# Fitting an antibody to a lysine- and arginine-rich face of an ATP-cone protein

A surface that mixes lysines and arginines with aromatic rings sets an awkward problem: a binder has to accommodate flexible positive charges while covering the greasy patches between them. The target here, an ATP-cone domain-containing protein from the Microgenomates group, presented such a face to an antibody Fv.

Target sequence: MKLWYDIEAMELMIRKRNGNLEPYDAEKIVRVTTAAGLRPIDASELAEKVTRWIELQAKKNPQVTSIQIRDKVFKELEKVNKYASGLYAWYQNLKDKKYTARD

Starting Fv: VH: QVQLQQSGAEVKKPGESLKISCKGSGYSFDLYPIGWVRQMPGKGLEWMGIIDPDESDSRYSPSFQGQVTISADKSISTAYMQWSSLKASDTAMYYCARSYELDEDDDFYGLLFAFDIWGQGTMVTVSS VL: DIQMTQSPSTLSASVGDRVTITCRASQSIGNELAWYQQKPGKAPKLLIYQAYTLQSGVPSRFSGSESGTEFTLTISSLQPDDFATYYCQQILTLPLTFGQGTKLEIK

Folding the sequences together gives this model.
């Protein structure tokens, strides 16, 4: 058994609003930013930027939250596509309301 | 029981204004977007726009931008579509529909725009 | 904008037949496709969302599938209640777009 294998198997874990942990999945960012109007290649580039940012944040604080990821995605969308950032914000406000109403 | 009840059929002349309504019941109206769909006689379905009724924040199809106004009054669980000046080509059936979203606990996942509950439709006839 | 192209425009079939209706997206939409049934004089009814998932109350003879940008609605054994017009809709992004419809007729 090689030592590097054990180190490489670690996953980034995200704390959701409900307190549960789940593995980070960059494909969710690709999907939601494509839904907001980005071309798939631009959505992939944005997701890579967010992934690198999350990796840096995890070194500082081991539990990156889903809200931190949402806010980072919004900021990156604002830089490249104002229509997409607006639609993303519109959707996220709806989701925030549903989450609050359930709790 | 979840329902969308639309206002009754309208017979109008070109140039007249019109406001039709879509009242939701049996669910938390302000938590779900309301979409509007046109169906011209004998034709298919056309998405016109969608509104977040809580914020009265609307998004329009490019084909309908500037042609209609979508609005809502969440205090009475009602969405509206309004024309300032009707044309004969506005003759159609108009549906409101509730936007569906997967009930997944995913705080940054995308929106699903399927329509799970539909109003019965409002027939609008515009003729001289 | 994402265009949805349905085929055929009209399909004639008998009770008991297996029928398929096809919808093609102009670009990748993942599985973000819905199917609706509409009977004359009635509002559309959601049958399937996310390409595969049956809406509550929809009979199990309805199923959906995808291959790339091509989506199919299948009715395994056609019933009298199934004669209607069927629409696909991409549900990924605004502007939302419908296919032009497929009218399923008896015989």
């Amino acid at each position: 058994m090689k030592l590097w294998y054990d180190i490489e198997a670690m996953e980034l874990m995200i704390r959701k609003r409900n307190g549960n942990l789940e593995p980070y999945d960059a494909e969710k960012i690709v999907r939601v930013t494509t839904a907001a109007g980005l071309r798939p290649i631009d959505a992939s580039e944005l997701a890579e930027k967010v992934t690198r940012w999350i990796e840096l944040q995890a070194k500082k604080n081991p539990q990156v939250t889903s809200i931190q990821i949402r806010d980072k995605v919004f900021k990156e969308l604002e830089k490249v596509n104002k229509y997409a950032s607006g639609l993303y914000a519109w959707y996220q406000n709806l989701k925030d309301k549903k989450y609050t109403a359930r709790d | 029981q979840v329902q969308l009840q639309q206002s009754g059929a309208e017979v109008k002349k070109p140039g007249e204004s019109l406001k039709i309504s879509c009242k939701g019941s049996g669910y938390s109206f302000d938590l779900y977007p309301i979409g509007w769909v046109r169906q011209m006689p004998g034709k298919g379905l056309e998405w016109m726009g969608i509104i977040d009724p809580d914020e009265s924040d609307s998004r329009y199809s490019p084909s309908f931008q500037g042609q209609v106004t979508i609005s809502a009054d969440k205090s009475i669980s009602t969405a509206y579509m309004q024309w300032s000046s009707l044309k004969a080509s506005d003759t159609a059936m108009y549906y409101c529909a509730r936007s569906y979203e997967l009930d997944e606990d995913d705080d940054f996942y995308g929106l699903l725009f399927a329509f799970d509950i539909w109003g019965q439709g409002t027939m609008v006839t515009v003729s001289s | 904008d994402i265009q949805m192209t349905q085929s055929p425009s009209t399909l004639s079939a008998s009770v008991g037949d297996r029928v398929t209706i096809t919808c093609r997206a102009s670009q990748s939409i993942g599985n973000e496709l819905a199917w609706y049934q509409q009977k004359p004089g009635k509002a559309p009814k959601l049958l399937i969302y996310q390409a595969y998932t049956l809406q509550s109350g929809v009979p199990s003879r309805f199923s959906g599938s995808e291959s790339g940008t091509e989506f199919t609605l299948t009715i395994s054994s056609l019933q009298p209640d199934d004669f209607a017009t069927y629409y696909c809709q991409q549900i990924l992004t605004l502007p939302l777009t419908f296919g032009q419809g497929t009218k399923l007729e008896i015989k």

Nothing was measured at the bench; every structure and effect came from computational prediction. Each variant was compared with its parent, the best design up to that point. Antibody residues are labelled heavy or light and numbered sequentially along each chain, not by an antibody scheme. Unlabelled residues belong to the target.

## Heavy CDR-H3 and its neighbours

With heavy D103Q, G110D and L111I, predicted affinity stayed put. Heavy Asp110 traded the glycine's backbone hydrogen bond to Tyr91 for one to Lys95 and formed a salt bridge with Arg31. Heavy Ile111 settled against Tyr91, while heavy Gln103 only grazed Lys95. Heavy Phe108 lost its packing on Lys28, which may have offset the additions.

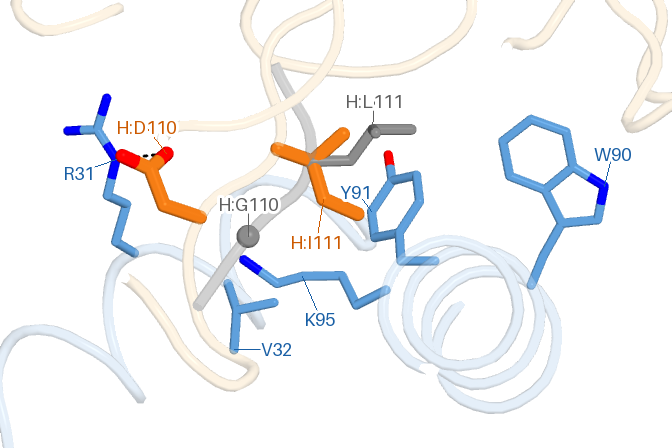
Heavy L111I and G110D near Arg31, Tyr91 and Lys95, with old side chains gray, new ones orange and target residues blue. Each close-up shows one of several predicted models, with close polar atoms joined by dashes; the discussion ignores those that don't recur across predictions.

The takeaway for heavy I50F, D107S and F108R was that modelled binding deteriorated. Heavy Asp107 had held Arg17 through a salt bridge and hydrogen-bonded to Ser66; serine made no lasting contact. Heavy Phe108 had rested on Lys28, Ser66 and Ile69, whereas arginine merely brushed Lys28 and Lys95, plausibly a poor match for their charge. In CDR-H2, heavy Phe50 still touched Trp90. The parent was kept.

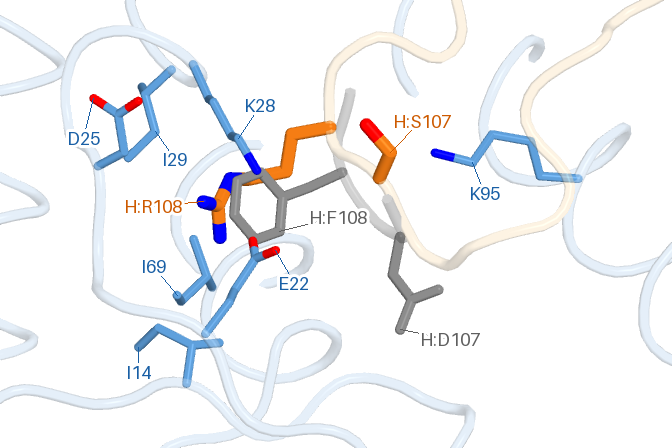
Heavy F108R and D107S with Glu22, Lys28, Ile69 and Lys95.

Modelling heavy D54V, D105E and D106Y suggested poorer binding. In the parent, heavy Asp54 paired with Lys97, heavy Asp106 paired with Lys28, and heavy Asp105 made a backbone hydrogen bond to Lys16. The variant could not be placed reliably, so its contacts were unknown. Removing acidic partners from a basic surface was a reasonable suspect.

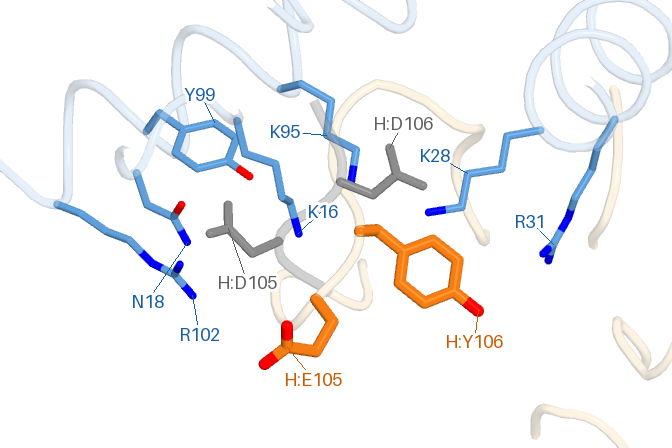
Heavy D106Y and D105E with Lys16, Lys28, Lys95 and Arg102.

Given heavy F108Y and light L92Y, affinity was expected to hold steady. Heavy Tyr108 kept the phenylalanine's contacts and added Ile29, Arg70 and a backbone hydrogen bond to Tyr88. In CDR-L3, light Tyr92 retained the leucine's packing on Thr34 and Ala35 and hydrogen-bonded to the backbone of Arg31 and Ala35. The richer contacts did not explain the flat result.

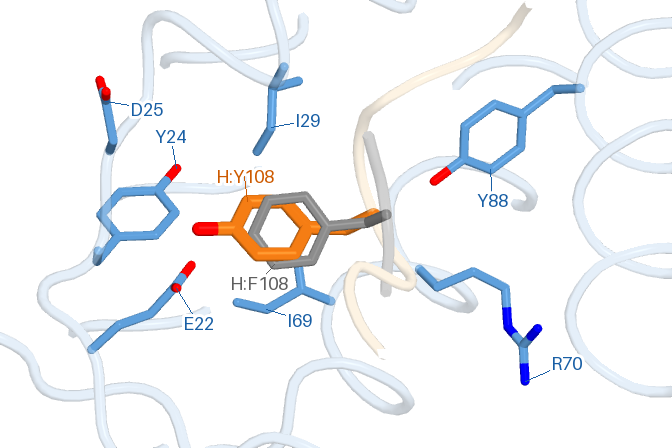
Heavy F108Y with Ile29, Ile69, Arg70 and Tyr88.

For heavy Y32Q and D107W, the computed verdict was little change. Heavy Trp107 gave up the aspartate's hold on Arg17 but hydrogen-bonded to Glu22 and spread over Tyr24, Lys28, Ser66 and Ile69. Broad packing apparently could substitute for a charge pair. In CDR-H1, heavy Gln32 scarcely reached Lys98, where the tyrosine had packed.

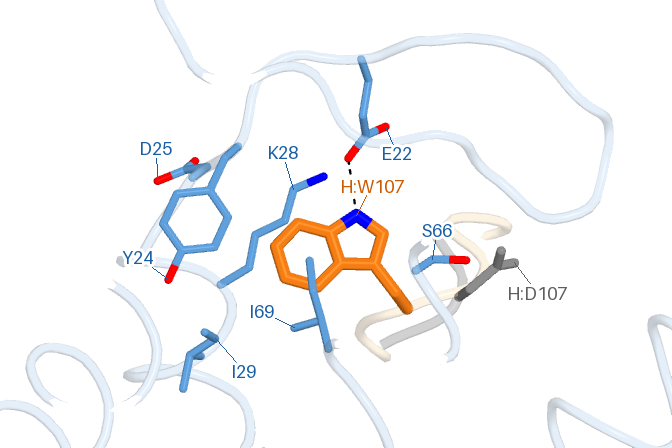
Heavy D107W with Glu22, Tyr24, Lys28 and Ile69.

Predictions for heavy L31K, heavy Y109F and light T93F pointed to weaker binding. Heavy Leu31 had lain against Lys97, Lys98 and Ala101, heavy Tyr109 had hydrogen-bonded to Arg31, and light Thr93 to the Ala35 backbone. No trustworthy pose emerged. Putting a lysine beside target lysines or deleting those hydroxyls could each have hurt.

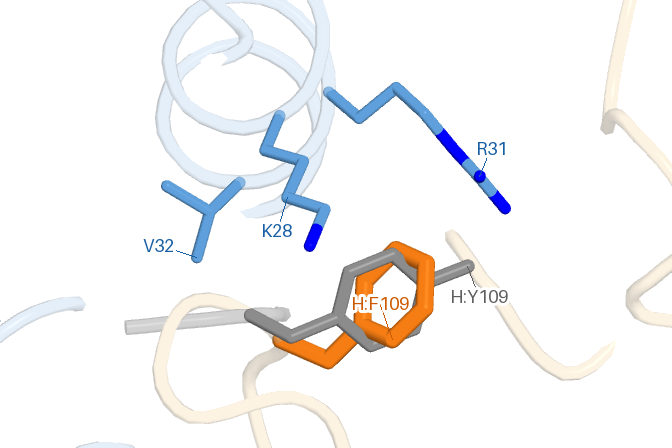
Heavy Y109F with Lys28, Arg31 and Val32.

With heavy D30E, F108M and G110A, affinity looked likely to stay where it was. Heavy Met108 packed on Ile29 and Ile69, suggesting that a flexible hydrophobe could replace the ring. Heavy Ala110 lost the glycine's hydrogen bond to Tyr91 and just skimmed Arg31. Heavy Glu30 dropped the aspartate's faint contact with Lys97.

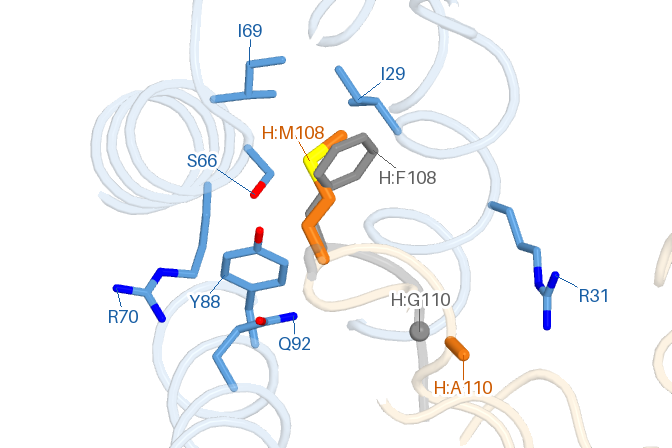
Heavy F108M and G110A with Ile29, Arg31 and Ile69.

The short answer for heavy E104S and L111I was no predicted change. Heavy Ser104 lost a marginal contact with Lys95. Heavy Ile111 nestled against Val32, Ala35 and Tyr91, where leucine had only brushed Tyr91, but the closer hydrophobic fit brought this pair no net benefit.

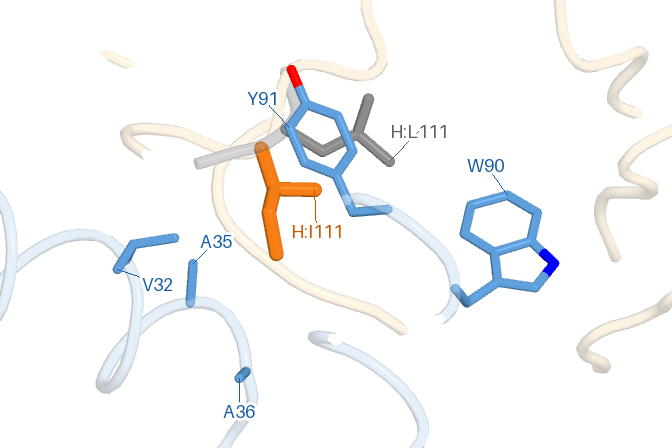
Heavy L111I with Val32, Ala35 and Tyr91.

## Light-chain loops and the heavy-chain contacts around them

Evaluating heavy G110E with light L94G suggested poorer binding. Heavy Glu110 paired with Arg31, as aspartate had there. Light Gly94 gave up the leucine's packing on Leu87 and hardly touched Ala35. The pose shifted, and heavy Glu101 lost its salt bridge to Lys98. Since an acid at heavy 110 had been tolerated earlier, the missing hydrophobic side chain seemed the likelier cause.

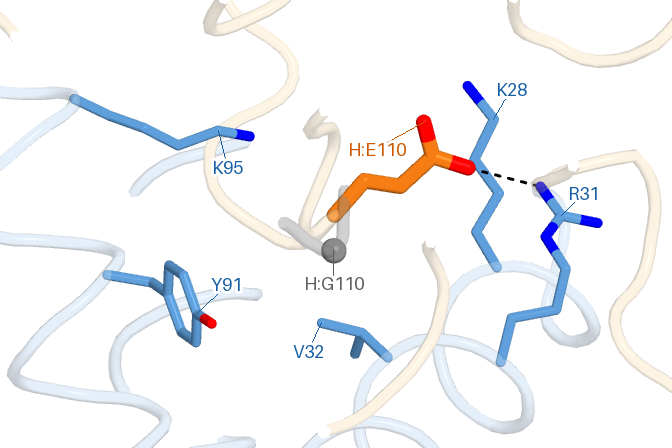
Heavy G110E with Arg31, Tyr91 and Lys95.

Under heavy D54E and light L92M, expected affinity stayed level. Heavy Glu54 still leaned on Lys97 but lost the salt bridge, while heavy Asp30 gained a backbone hydrogen bond to that lysine. Light Met92 covered Thr34 and Ala35 as leucine had. The original side chains seemed replaceable by similar ones.

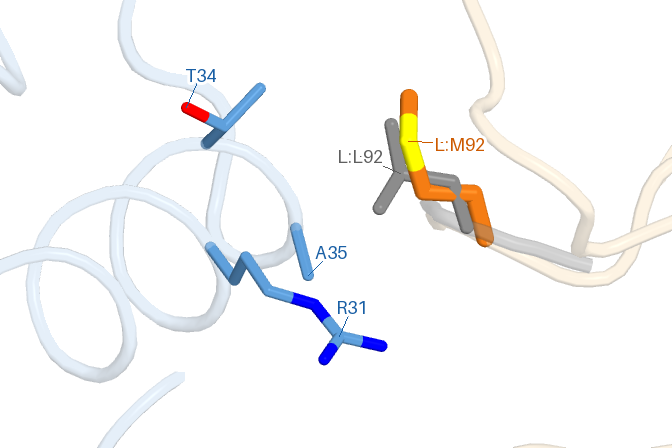
Light L92M with Arg31, Thr34 and Ala35.

The takeaway for heavy S99D and light G30Y was that predicted binding improved. In CDR-L1, the glycine had made no stable contact, whereas light Tyr30 packed on Arg31 and hydrogen-bonded to Glu27. Tyrosine suits such a spot, offering a ring to the arginine and a hydroxyl to the acid. Heavy 99 stayed off the target before and after, though its new charge could have helped indirectly. Both mutations entered the parent.

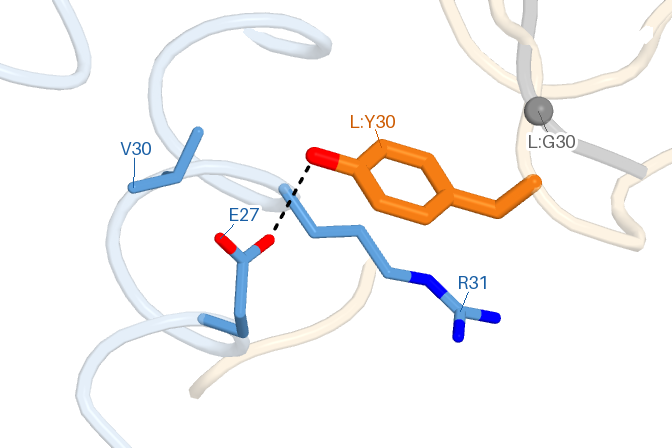
Light G30Y with Glu27, Val30 and Arg31.

Modelling heavy D105V and G110E on this new parent suggested unchanged binding. Heavy Asp105, by now paired with Lys16 but uncomfortably near Glu22, gave way to a valine resting on Tyr99 and Arg102. Heavy Glu110 replaced the glycine's slight contacts with the Arg31 salt bridge, again without a net gain. Its tolerance here strengthened the earlier suspicion of light Gly94.

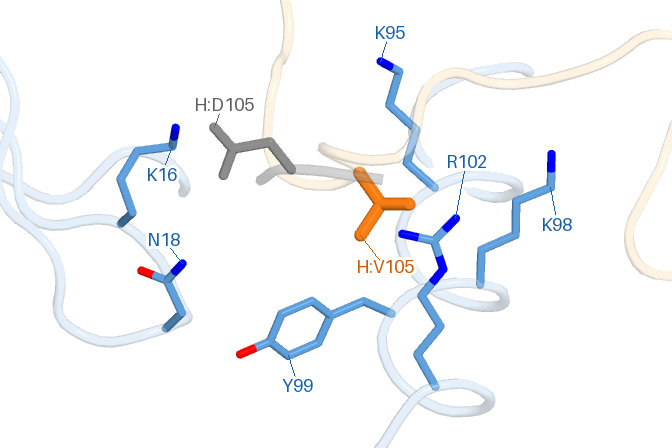
Heavy D105V with Lys16, Tyr99 and Arg102.

With heavy L111N, light L92Y and light L94M, predicted affinity increased. Light Met94 kept the leucine's contact with Leu87 and extended to Trp90 and Tyr91, as a long, pliable side chain can among aromatic rings. Light Tyr92 added packing on Arg31 and hydrogen bonds to the backbone of Arg31 and Ala35. Heavy Asn111 relinquished the leucine's contact with Tyr91. All three were carried forward, their individual shares unknown.

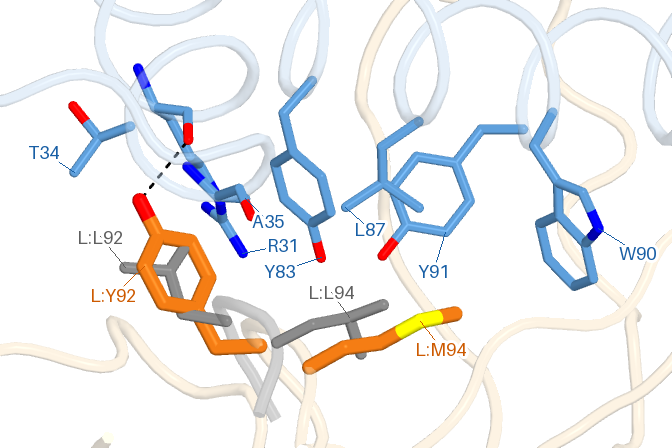
Light L92Y and L94M with Arg31, Ala35, Leu87, Trp90 and Tyr91.

For heavy Y32S and D106E, the upshot was steady computed binding. Heavy Asp106 had engaged Arg17 in this parent; glutamate instead paired with Lys28 and made a backbone hydrogen bond to Lys95. With several basic partners nearby, the acid seemed able to switch at little cost. Heavy 32 only grazed Lys98 with either side chain.

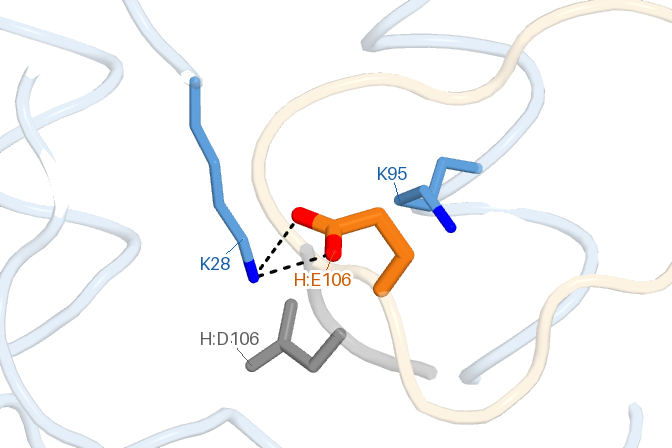
Heavy D106E with Lys28 and Lys95, the old binder laid onto the new pose.

Predictions for heavy L112I and light Y92L indicated about the same binding. Heavy Ile112 lost the leucine's packing on Tyr91. Light Leu92 kept Ala35 but shed the tyrosine's hydrogen bonds and its packing on Arg31. This reversal hinted that the earlier gain owed more to light Met94 or heavy Asn111 than to light Tyr92, which nevertheless remained in the parent.

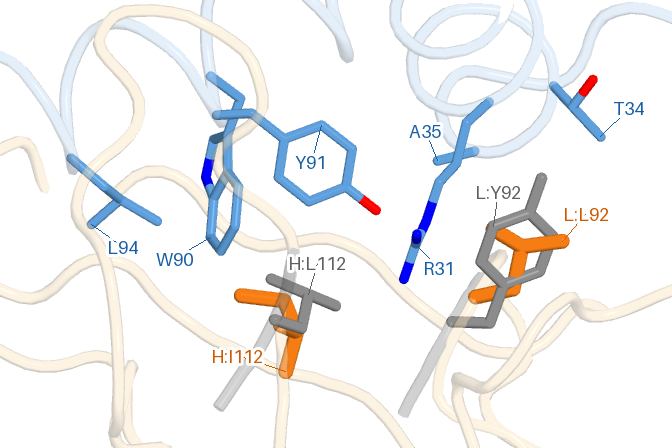
Light Y92L and heavy L112I with Arg31, Ala35 and Tyr91.

## Heavy CDR-H2 and the Trp90 patch

Given heavy D57S and light T93K, affinity was predicted to rise. Heavy Ser57 kept the backbone hydrogen bond to Trp90 and exchanged the aspartate's packing for a side-chain hydrogen bond. A small neutral group may be cheaper than a carboxylate to bury beside an indole. Light Lys93 still packed on Ala35 but lost the threonine's hydrogen bond, so its contacts offered no explanation for the gain. Both mutations joined the parent.

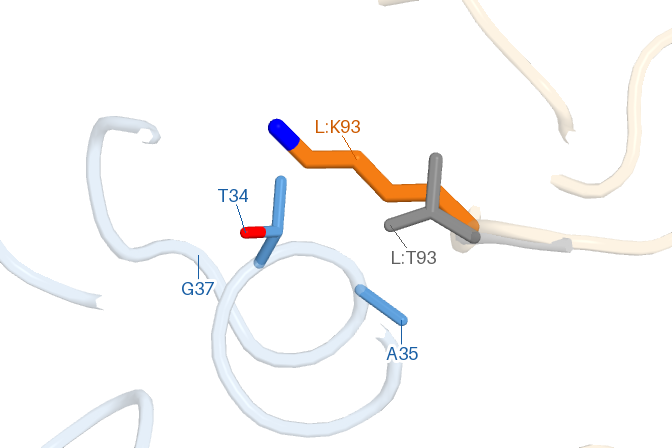
Light T93K with Thr34, Ala35 and Gly37.

The takeaway for heavy L31F, I50Y and S58N was that modelled binding deteriorated sharply. Heavy Phe31 still met Ala101, heavy Tyr50 still met Trp90, and heavy Asn58 lost only a faint contact with that tryptophan. However, heavy Asp52 stopped packing on Trp90, and heavy Ser57 lost its backbone hydrogen bond to it. A ring at heavy 50 may have crowded the patch: both variants carrying one fared worse, though neither isolated it.

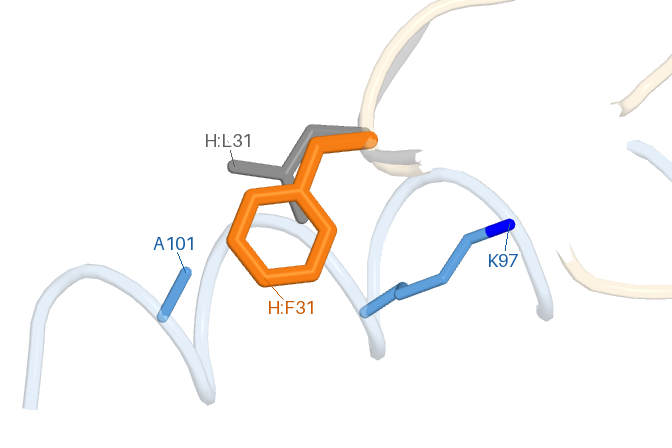
Heavy L31F with Lys97 and Ala101.

## The whole interface

The best design carried heavy D57S, S99D and L111N with light G30Y, L92Y, T93K and L94M. Its predicted binding was far better than the starting Fv's, and its interface was modelled with confidence.

Final Fv: VH: QVQLQQSGAEVKKPGESLKISCKGSGYSFDLYPIGWVRQMPGKGLEWMGIIDPDESSSRYSPSFQGQVTISADKSISTAYMQWSSLKASDTAMYYCARDYELDEDDDFYGNLFAFDIWGQGTMVTVSS VL: DIQMTQSPSTLSASVGDRVTITCRASQSIYNELAWYQQKPGKAPKLLIYQAYTLQSGVPSRFSGSESGTEFTLTISSLQPDDFATYYCQQIYKMPLTFGQGTKLEIK

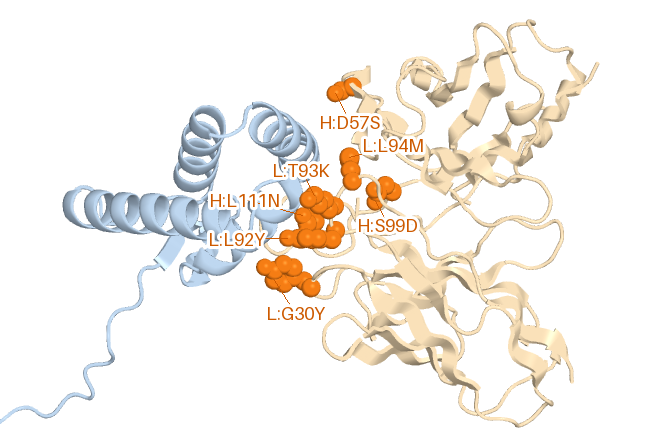
The final complex, with the target pale blue, the binder pale orange and side chains differing from the start as orange spheres.

The predictions favored close, uncrowded coverage of Leu87, Trp90 and Tyr91: a long hydrophobe at light 94, isoleucine at heavy 50 and a small hydroxyl at heavy 57. Near Glu27 and Arg31 they favored tyrosine at light 30, alongside light Asn31 and Glu32. Heavy 108 suited an aromatic or methionine against Ile69, while light 92 accepted leucine, methionine or tyrosine over Ala35.

Acids supplied the main charge pairs, with heavy Asp52 facing Lys97, heavy Glu101 facing Lys95 and Lys98, and heavy Asp107 facing Arg17, although tryptophan was also tolerated at heavy 107. An extra salt bridge from heavy 110 came with no predicted gain.

The predictions argued against glycine at light 94, aromatic bulk at heavy 50, positive charge at heavy 31 or 108, and removing the acids at heavy 54 and 106 together. Those cautions remained inferences, because each change arrived with other mutations.